A phenylalanine in a loop near the target's C-terminus offers its ring to several side chains of the starting nanobody. The target is UPF0225 protein HMPREF9710_00900, from Pseudomonadota. Every structure and binding effect here, however plausible, is computed rather than measured.

Target: MSTRPTSPCPCGGPAFAQCCGPYLAGAALPPTAETLMRSRYTAFTLKDESYLVATWHPSTRPQEAIIDESEPMRWLGLEIKTALRLRQRKAELPDDPEQDPNRINEDSVEFVARFKVGGRAHRLHEVSRFVREPGPDGALRWFYLDGSFPDKK

Starting nanobody: DVQLVESGGGLVQPGGSLRLSCAASGFTIGQYNVGWFRQAPGKEREFIGAIIWFGHIFWYAYSEKGRFTISRDNSKNTLYLQMNSLRPEDTAVYYCAADKDYDPDPDYFDYWGQGTLVTVSS

The predicted pose of the binder on its target:
């Protein structure tokens, strides 16, 4: 299962070769948390478990298989809610000029991903948290860490 | 048939640690959304965090950052909550909950354990 280079990227970006393709192939590292999140969505649509494992922070990564093929699932699309994230990030900034020095290595992305299981449509609404740390080769890269439910009590 | 049984609650001094367990029976924990809630005296029940069915960990608020850890062990069909640096305001009945929905909602889980009391006081 693969996406042709000229096909639209599953994440909703431009052609696959100009979007998530290089990241899934290991030819480049995602430069931002959003780019990583888009590439992980694409990896889910293509059932690329090795990419999902490699981009999941070890402290939160599941010890079992990520892709469960026991029930039919089809991803329908991804929507990034960047405007809400900018507003939330601004509200969370301290007035104190001595901010957390790791802020440039932490970021969040709010998204909605839609999918079908058994003919019924579902959605995942998540604010995902990401951290940038050295990988096994020593190069800095973004990892998925964990998430939260937007506007839930 | 679906059952959740919490254990590991008790009395602990401020600054101490406690690990709660939630043993599941009647279903495979890795196929459900499973999470922890707590209810302090006189307060509404509060969502702490969950592991949803595809392995993502969700937290309610990052104000507890670094103190609490959620994990699961599918071979033991058990969910865990590790709590460190405990404070008196963490005193509450802690509940494990599970839900099958692919679109998890922390305001609605179908299955609940009986709760385990955690008391933090000197």
């Amino acid at each position: 299962m693969s996406t042709r280079p000229t096909s639209p990227c599953p994440c909703g970006g431009p052609a696959f070769a100009q979007c998530c393709g290089p990241y899934l192939a290991g030819a480049a590292l995602p430069p931002t948390a959003e780019t990583l999140m888009r590439s992980r969505y694409t990896a889910f649509t293509l059932k690329d478990e090795s990419y999902l494992v490699a981009t999941w922070h070890p402290s939160t990564r599941p010890q079992e298989a990520i892709i469960d093929e026991s029930e039919p699932m089809r991803w329908l699309g991804l929507e990034i809610k960047t405007a809400l994230r900018l507003r939330q990030r601004k509200a969370e900034l301290p007035d104190d000029p001595e901010q957390d020095p790791n802020r440039i290595n932490e970021d969040s992305v709010e998204f909605v991903a839609r999918f079908k299981v058994g003919g019924r449509a579902h959605r995942l609404h998540e604010v995902s948290r990401f951290v940038r740390e050295p990988g096994p080769d020593g190069a800095l890269r973004w990892f998925y860490l964990d998430g939260s439910f937007p506007d839930k009590k | 048939d679906v059952q959740l049984v919490e254990s590991g609650g008790g009395l602990v001094q401020p600054g101490g640690s406690l690990r709660l367990s939630c043993a599941a029976s009647g279903f495979t924990i890795g196929q459900y959304n499973v999470g922890w809630f707590r209810q302090a005296p006189g307060k509404e029940r509060e969502f702490i965090g969950a592991i949803i069915w595809f392995g993502h960990i969700f937290w309610y608020a990052y104000s507890e950052k670094g103190r609490f850890t959620i994990s699961r062990d599918n071979s033991k069909n058990t969910l865990y909550l590790q709590m460190n640096s405990l404070r008196p305001e963490d005193t509450a009945v802690y509940y494990c909950a599970a839900d099958k929905d692919y679109d998890p909602d922390p305001d609605y889980f179908d299955y609940w354990g009986q709760g385990t009391l955690v008391t933090v006081s000197s």

Numbering is sequential along each chain, not by an antibody scheme. Each variant is compared with the best design so far, the parent sequence. In each contact, a binder residue acts on target partners.

## Variant 1

Problem: The binder's Phe58, in CDR2, rests against target Glu126, Gly147, Ser148 and Phe149; Asp103, in CDR3, touches Arg123. Does Phe58Tyr/Asp103Trp leave affinity intact?

Solution: No, predicted affinity drops sharply. No reliable binding mode emerges, and neither mutation can be blamed separately.

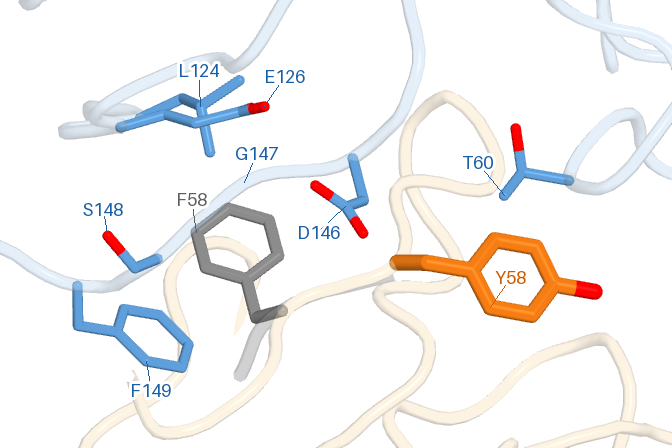
Phe58Tyr (old side chain gray, new orange) is overlaid on the parent pose near target Glu126 and Phe149 (blue). In every panel, a dashed line is a polar contact in that particular model; the discussion ignores those that don't recur across predictions.

## Variant 2

Problem: Phe58Ile alone replaces the ring that meets target Glu126 and Phe149. Does it make the association less stable?

Solution: Yes, the modelled association is far less stable, with no dependable pose. This arrangement may need the flat phenyl ring.

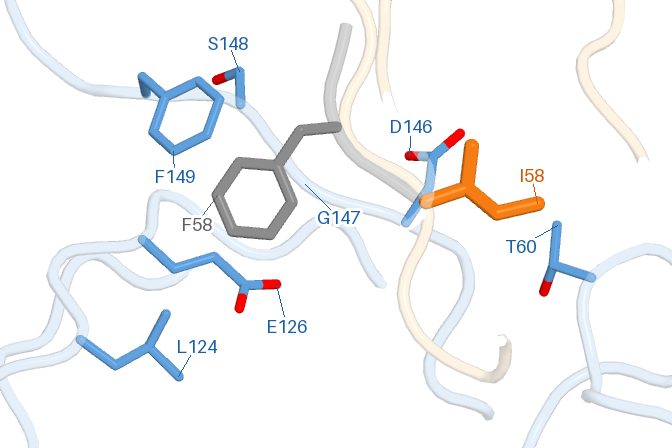
Phe58Ile is overlaid on the parent pose near target Glu126, Gly147 and Phe149.

## Variant 3

Problem: Phe54, in CDR2, leans on target Leu124. How does Phe54Ile look for binding?

Solution: Poor; predicted binding deteriorates greatly. The nanobody's placement is too uncertain for contacts to explain why.

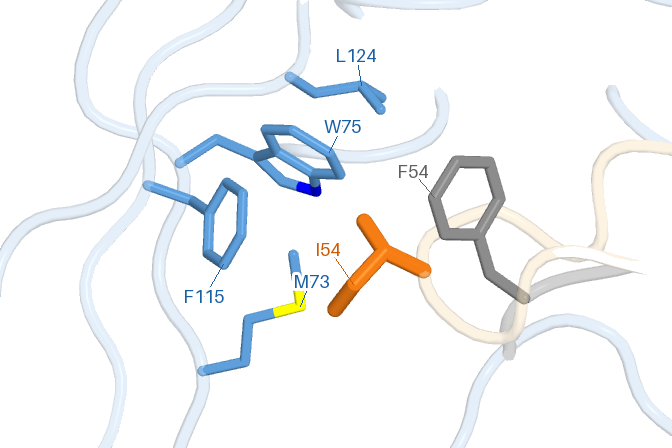
Phe54Ile appears with target Met73, Trp75, Phe115 and Leu124.

## Variant 4

Problem: Asp105, in CDR3, forms a salt bridge with target Lys152. Does Asp105Ile preserve affinity?

Solution: No, computed affinity falls steeply, and no convincing complex forms. The likely cause is that isoleucine cannot pair with lysine's charge.

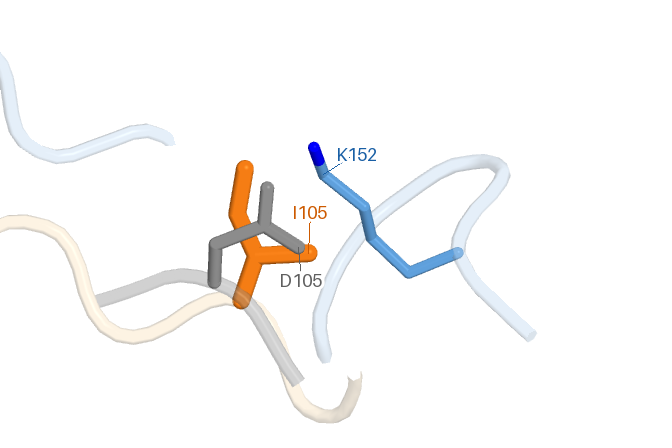
Asp105Ile is overlaid on the parent pose beside target Lys152.

## Variant 5

Problem: Gly30, in CDR1, has no lasting partner, while Phe54 touches target Leu124. Does Gly30Arg/Phe54Ile destabilize the association?

Solution: No, the predicted association becomes far more stable, and this becomes the parent sequence. Arg30 forms salt bridges with Glu64 and Asp68 and hydrogen-bonds to the Ala65 backbone. Ile54 nestles against Phe44, Trp75 and Leu124. Since Phe54Ile alone fares badly, arginine makes the difference, probably by anchoring the binder to the acidic loop.

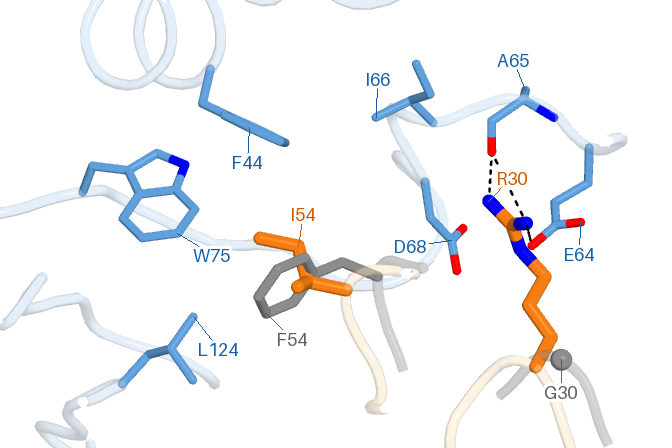
Gly30Arg/Phe54Ile appears with target Glu64, Asp68, Trp75 and Leu124.

## Variant 6

Problem: In CDR2, Ile57 touches target Thr60 and bonds backbone to backbone with Gly147; Phe58 lies against Glu126 and Gly147 through Phe149. How does Ile57Gly/Phe58Ile look?

Solution: Promising: predicted binding improves, and both mutations carry forward. The pose shifts, Ile58 takes over the Gly147 bond, and Arg30 also reaches Glu71 and the Ile66 backbone. Glycine's flexibility may permit this rearrangement, though the changes at binder positions 30 and 54 could also explain why Ile58 now fits.

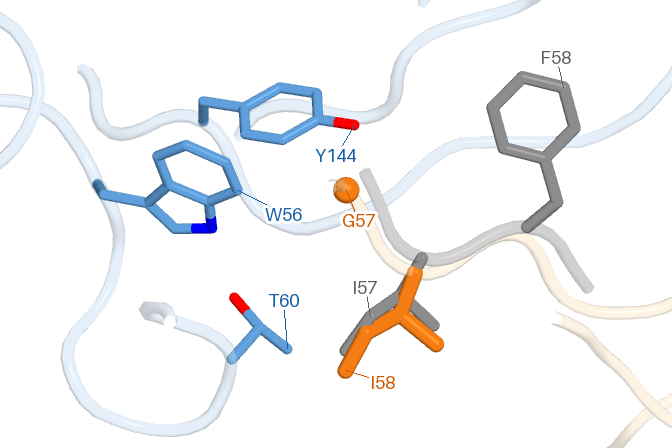
Ile57Gly/Phe58Ile appears near target Trp56, Thr60 and Tyr144, with the old binder overlaid on the new pose.

## Variant 7

Problem: Gly57 only grazes target Trp56 and Tyr144, and Asp105 now just brushes Phe149. Does Gly57Val/Asp105Phe leave affinity intact?

Solution: No, expected affinity plunges, leaving no trustworthy pose. Lost flexibility or lost charge could be responsible.

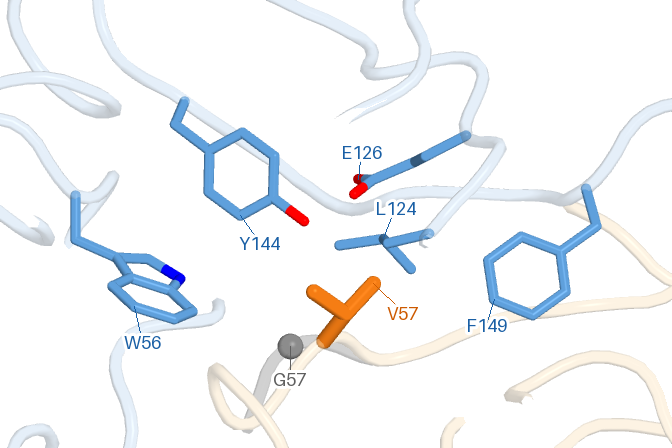
Gly57Val appears with target Trp56, Glu126 and Tyr144.

## Variant 8

Problem: Gly57 skims target Trp56 and Tyr144; Tyr102, in CDR3, lies against Phe115, Val117 and His122. Does Gly57Arg/Tyr102Leu make the complex less stable?

Solution: Yes, much less stable in the prediction. In a shifted pose, Arg57 pairs with Glu126 and hydrogen-bonds to Tyr144, while Leu102 makes backbone bonds with Arg123 and His125. However, Arg30 loses its bonds to Ala65, Ile66 and Glu71, so the new contacts may displace better ones.

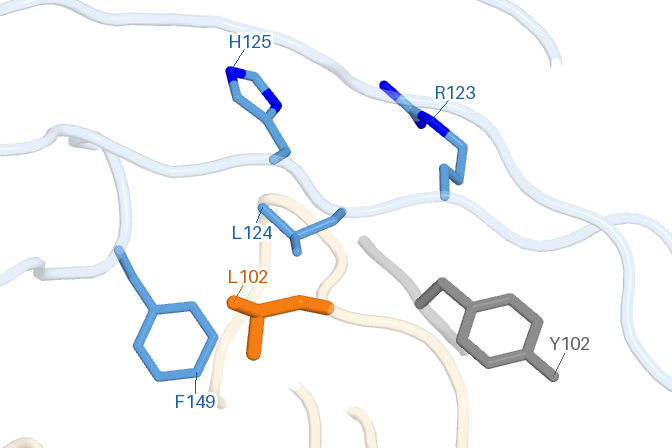
Tyr102Leu appears near target Arg123 and His125, with the old binder overlaid on the new pose.

## Variant 9

Problem: His56, in CDR2, lightly contacts target Trp56, Pro62, Ile66 and Glu71. How does His56Gly look for binding?

Solution: Poor; modelled binding deteriorates. Gly56 scarcely reaches Pro62, Arg30 loses Glu71, and framework Asn74 loses Glu64. Histidine may help position its neighbours.

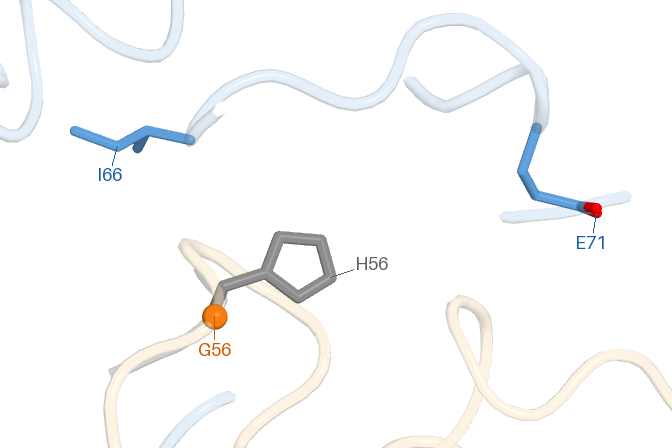
His56Gly appears with target Ile66 and Glu71.

## Variant 10

Problem: His56Pro puts a rigid ring at that same lightly engaged position. Is affinity intact?

Solution: No, predicted affinity drops. Pro56 presses against Pro62 and Glu64, but Arg30 loses its bonds to Ile66 and Glu71, perhaps because proline constrains how the binder settles.

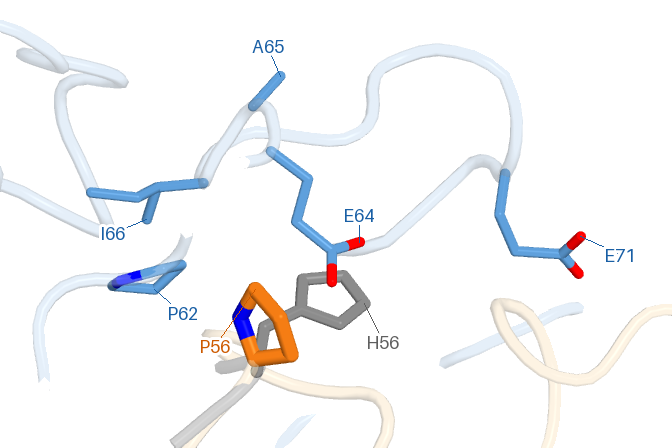
His56Pro appears with target Pro62, Glu64 and Ile66.

## Variant 11

Problem: Arg30 bonds to target Ala65, Ile66, Asp68 and Glu71; Pro106, in CDR3, rests on Phe149. Does Arg30Leu/Pro106Ala weaken the association?

Solution: Yes, computed stability declines. Ala106 keeps the Phe149 contact, while Leu30 merely touches Glu64. Losing the salt bridges is a plausible cause, though neither mutation is isolated.

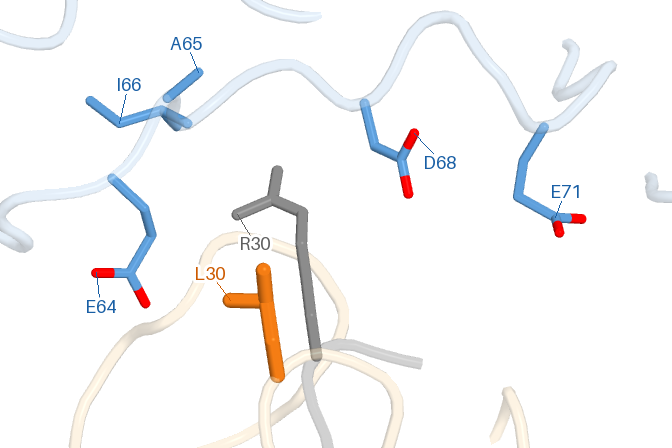
Arg30Leu appears with target Glu64, Asp68 and Glu71.

## Variant 12

Problem: In CDR2, Trp53 covers target Glu71, Met73 and Val117; Ile54 sits among Met73, Trp75, Phe115 and Leu124. How does Trp53Arg/Ile54Phe look?

Solution: Very poor; predicted binding deteriorates sharply. Arg53 pairs with Glu71, but Phe54 touches only Glu71 and Met73, and Ile58 loses its Gly147 bond. The ring seems to fit the hydrophobic patch badly in this pose.

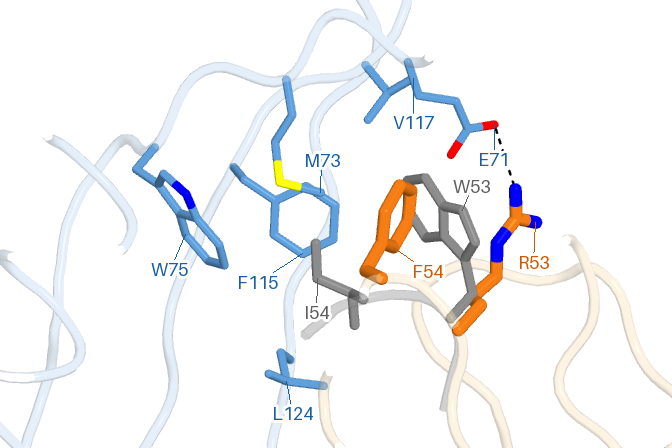
Trp53Arg/Ile54Phe appears with target Glu71, Met73, Trp75 and Leu124.

## Variant 13

Problem: Gly55, in CDR2, brushes target Phe44, Trp56 and Ile66; Pro106 meets Phe149. Does Gly55Leu/Pro106Leu leave affinity intact?

Solution: No, modelled affinity drops. Leu55 reaches Met73, Trp75 and Leu124, and Leu106 adds a backbone bond to Lys152. But the pose moves and Arg30 loses bonds to Ala65, Ile66 and Asp68, which may outweigh those gains.

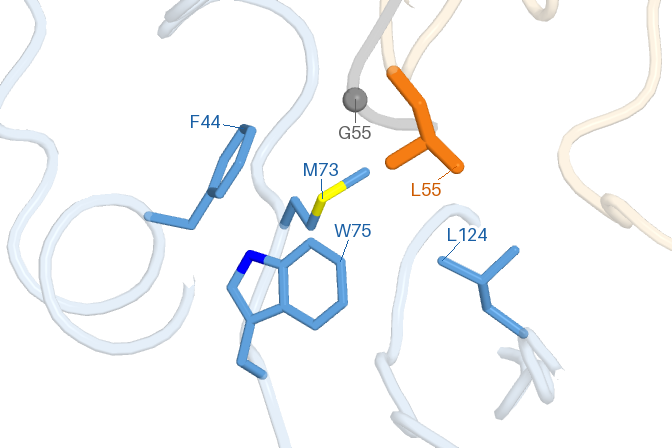
Gly55Leu appears with target Phe44, Met73, Trp75 and Leu124.

## Variant 14

Problem: Trp53 lies against target Glu71, Met73 and Val117. Does Trp53Arg alone make the association less stable?

Solution: No, the predicted association becomes more stable, giving a new parent sequence. Arg53 takes over the Glu71 salt bridge from binder Arg30, His56 hydrogen-bonds to Asp68, and Tyr102 to Glu71. Another positive charge apparently suits the acidic loop. This also identifies Ile54Phe as the harmful mutation in variant 12.

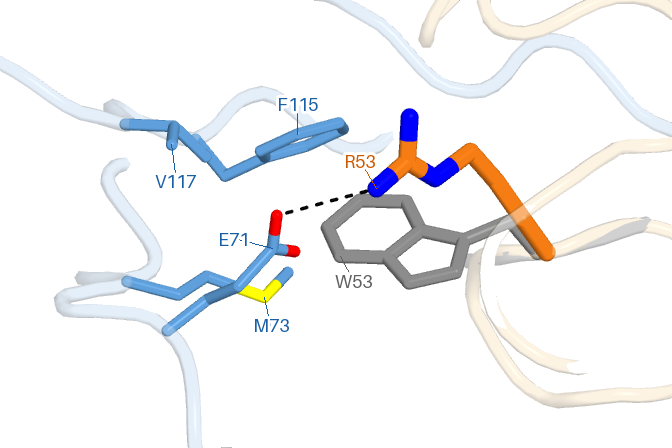
Trp53Arg appears with target Glu71, Met73 and Val117.

## Variant 15

Problem: Arg53 pairs with target Glu71, and His56 contacts Ile66 and Asp68. How does Arg53Lys/His56Pro look for binding?

Solution: Poor; expected binding deteriorates greatly. Lys53 finds no stable partner, and Pro56 touches Pro62, Glu64 and Ile66 but cannot hydrogen-bond to Asp68. Both losses may contribute.

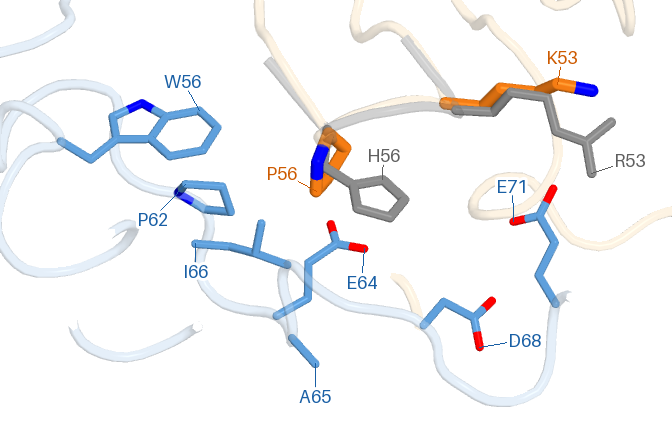
Arg53Lys/His56Pro appears with target Pro62, Asp68 and Glu71.

## Variant 16

Problem: His56 hydrogen-bonds to target Asp68, and Asp103 forms a salt bridge with Arg123. Does His56Gly/Asp103Glu preserve affinity?

Solution: Yes, predicted affinity is about the same, and the parent sequence stays. Gly56 grazes Trp56 and Pro62; Glu103 touches His122 and Arg123, bonding to the latter's backbone. The longer acid may offset the lost histidine, or histidine may matter less in this parent.

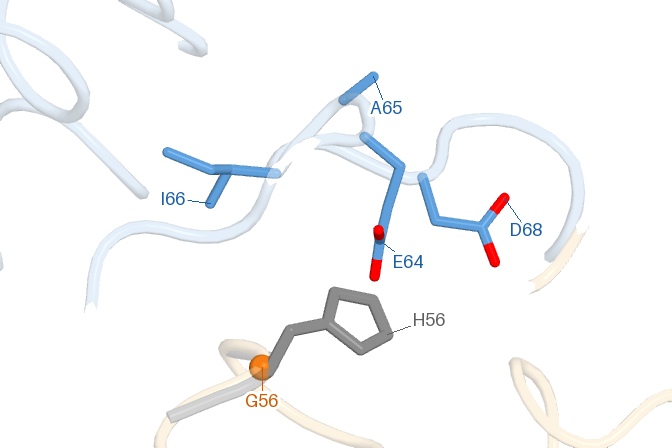
His56Gly appears with target Ile66 and Asp68.

## Variant 17

Problem: In CDR3, Pro104 and Pro106 both rest on target Phe149. Does Pro104Phe/Pro106Trp destabilize the complex?

Solution: Yes, computed stability falls steeply. Both aromatics still meet Phe149, but Ile54 loses Leu124 and Asp103 loses its Arg123 salt bridge. The compact prolines probably maintain the loop's shape.

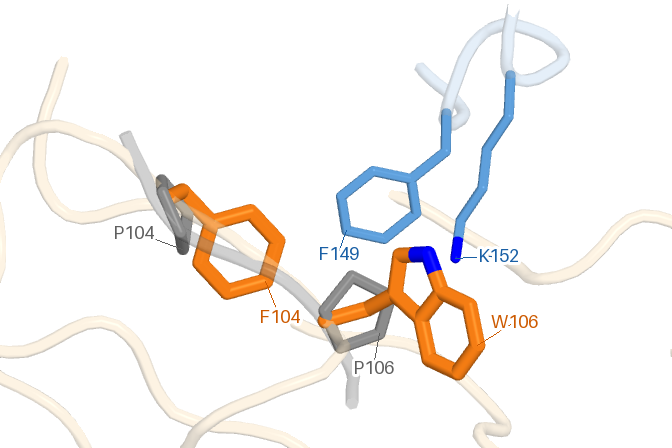
Pro104Phe/Pro106Trp appears with target Phe149 and Lys152.

## What the target wants

The best design is variant 14, carrying Gly30Arg/Trp53Arg/Phe54Ile/Ile57Gly/Phe58Ile. It is predicted to bind far better than the start.

Final nanobody: DVQLVESGGGLVQPGGSLRLSCAASGFTIRQYNVGWFRQAPGKEREFIGAIIRIGHGIWYAYSEKGRFTISRDNSKNTLYLQMNSLRPEDTAVYYCAADKDYDPDPDYFDYWGQGTLVTVSS

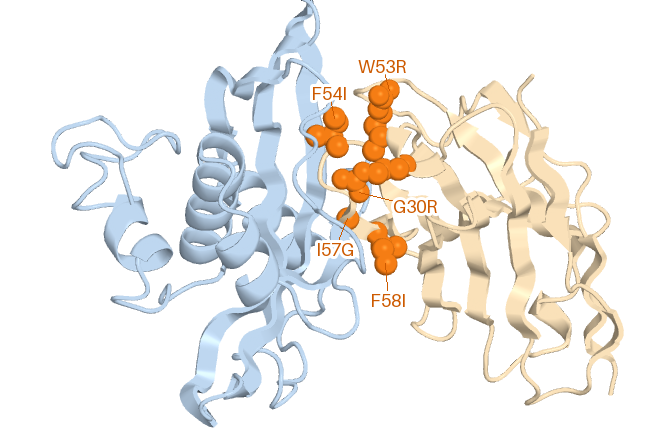
The final complex shows the target in pale blue and the binder in pale orange, with mutated side chains as orange spheres.

The predictions favor arginines at binder positions 30 and 53, facing target Glu64, Asp68 and Glu71, with His56 in support. With Arg30 present, they favor isoleucine at 54 against the hydrophobic patch of Met73, Trp75, Phe115 and Leu124, and Gly57 together with Ile58, whose backbone bonds to Gly147. In CDR3, they favor keeping aromatic Tyr102 against Phe115, acids at 103 and 105 opposite Arg123 and Lys152, and prolines at 104 and 106 against Phe149.

They argue against proline at 56 and, on the evidence of paired mutations only, against enlarging the binder's Gly55, Gly57 or CDR3 prolines. Avoid adding hydrophobic bulk at the expense of the binder's hold on the acidic loop.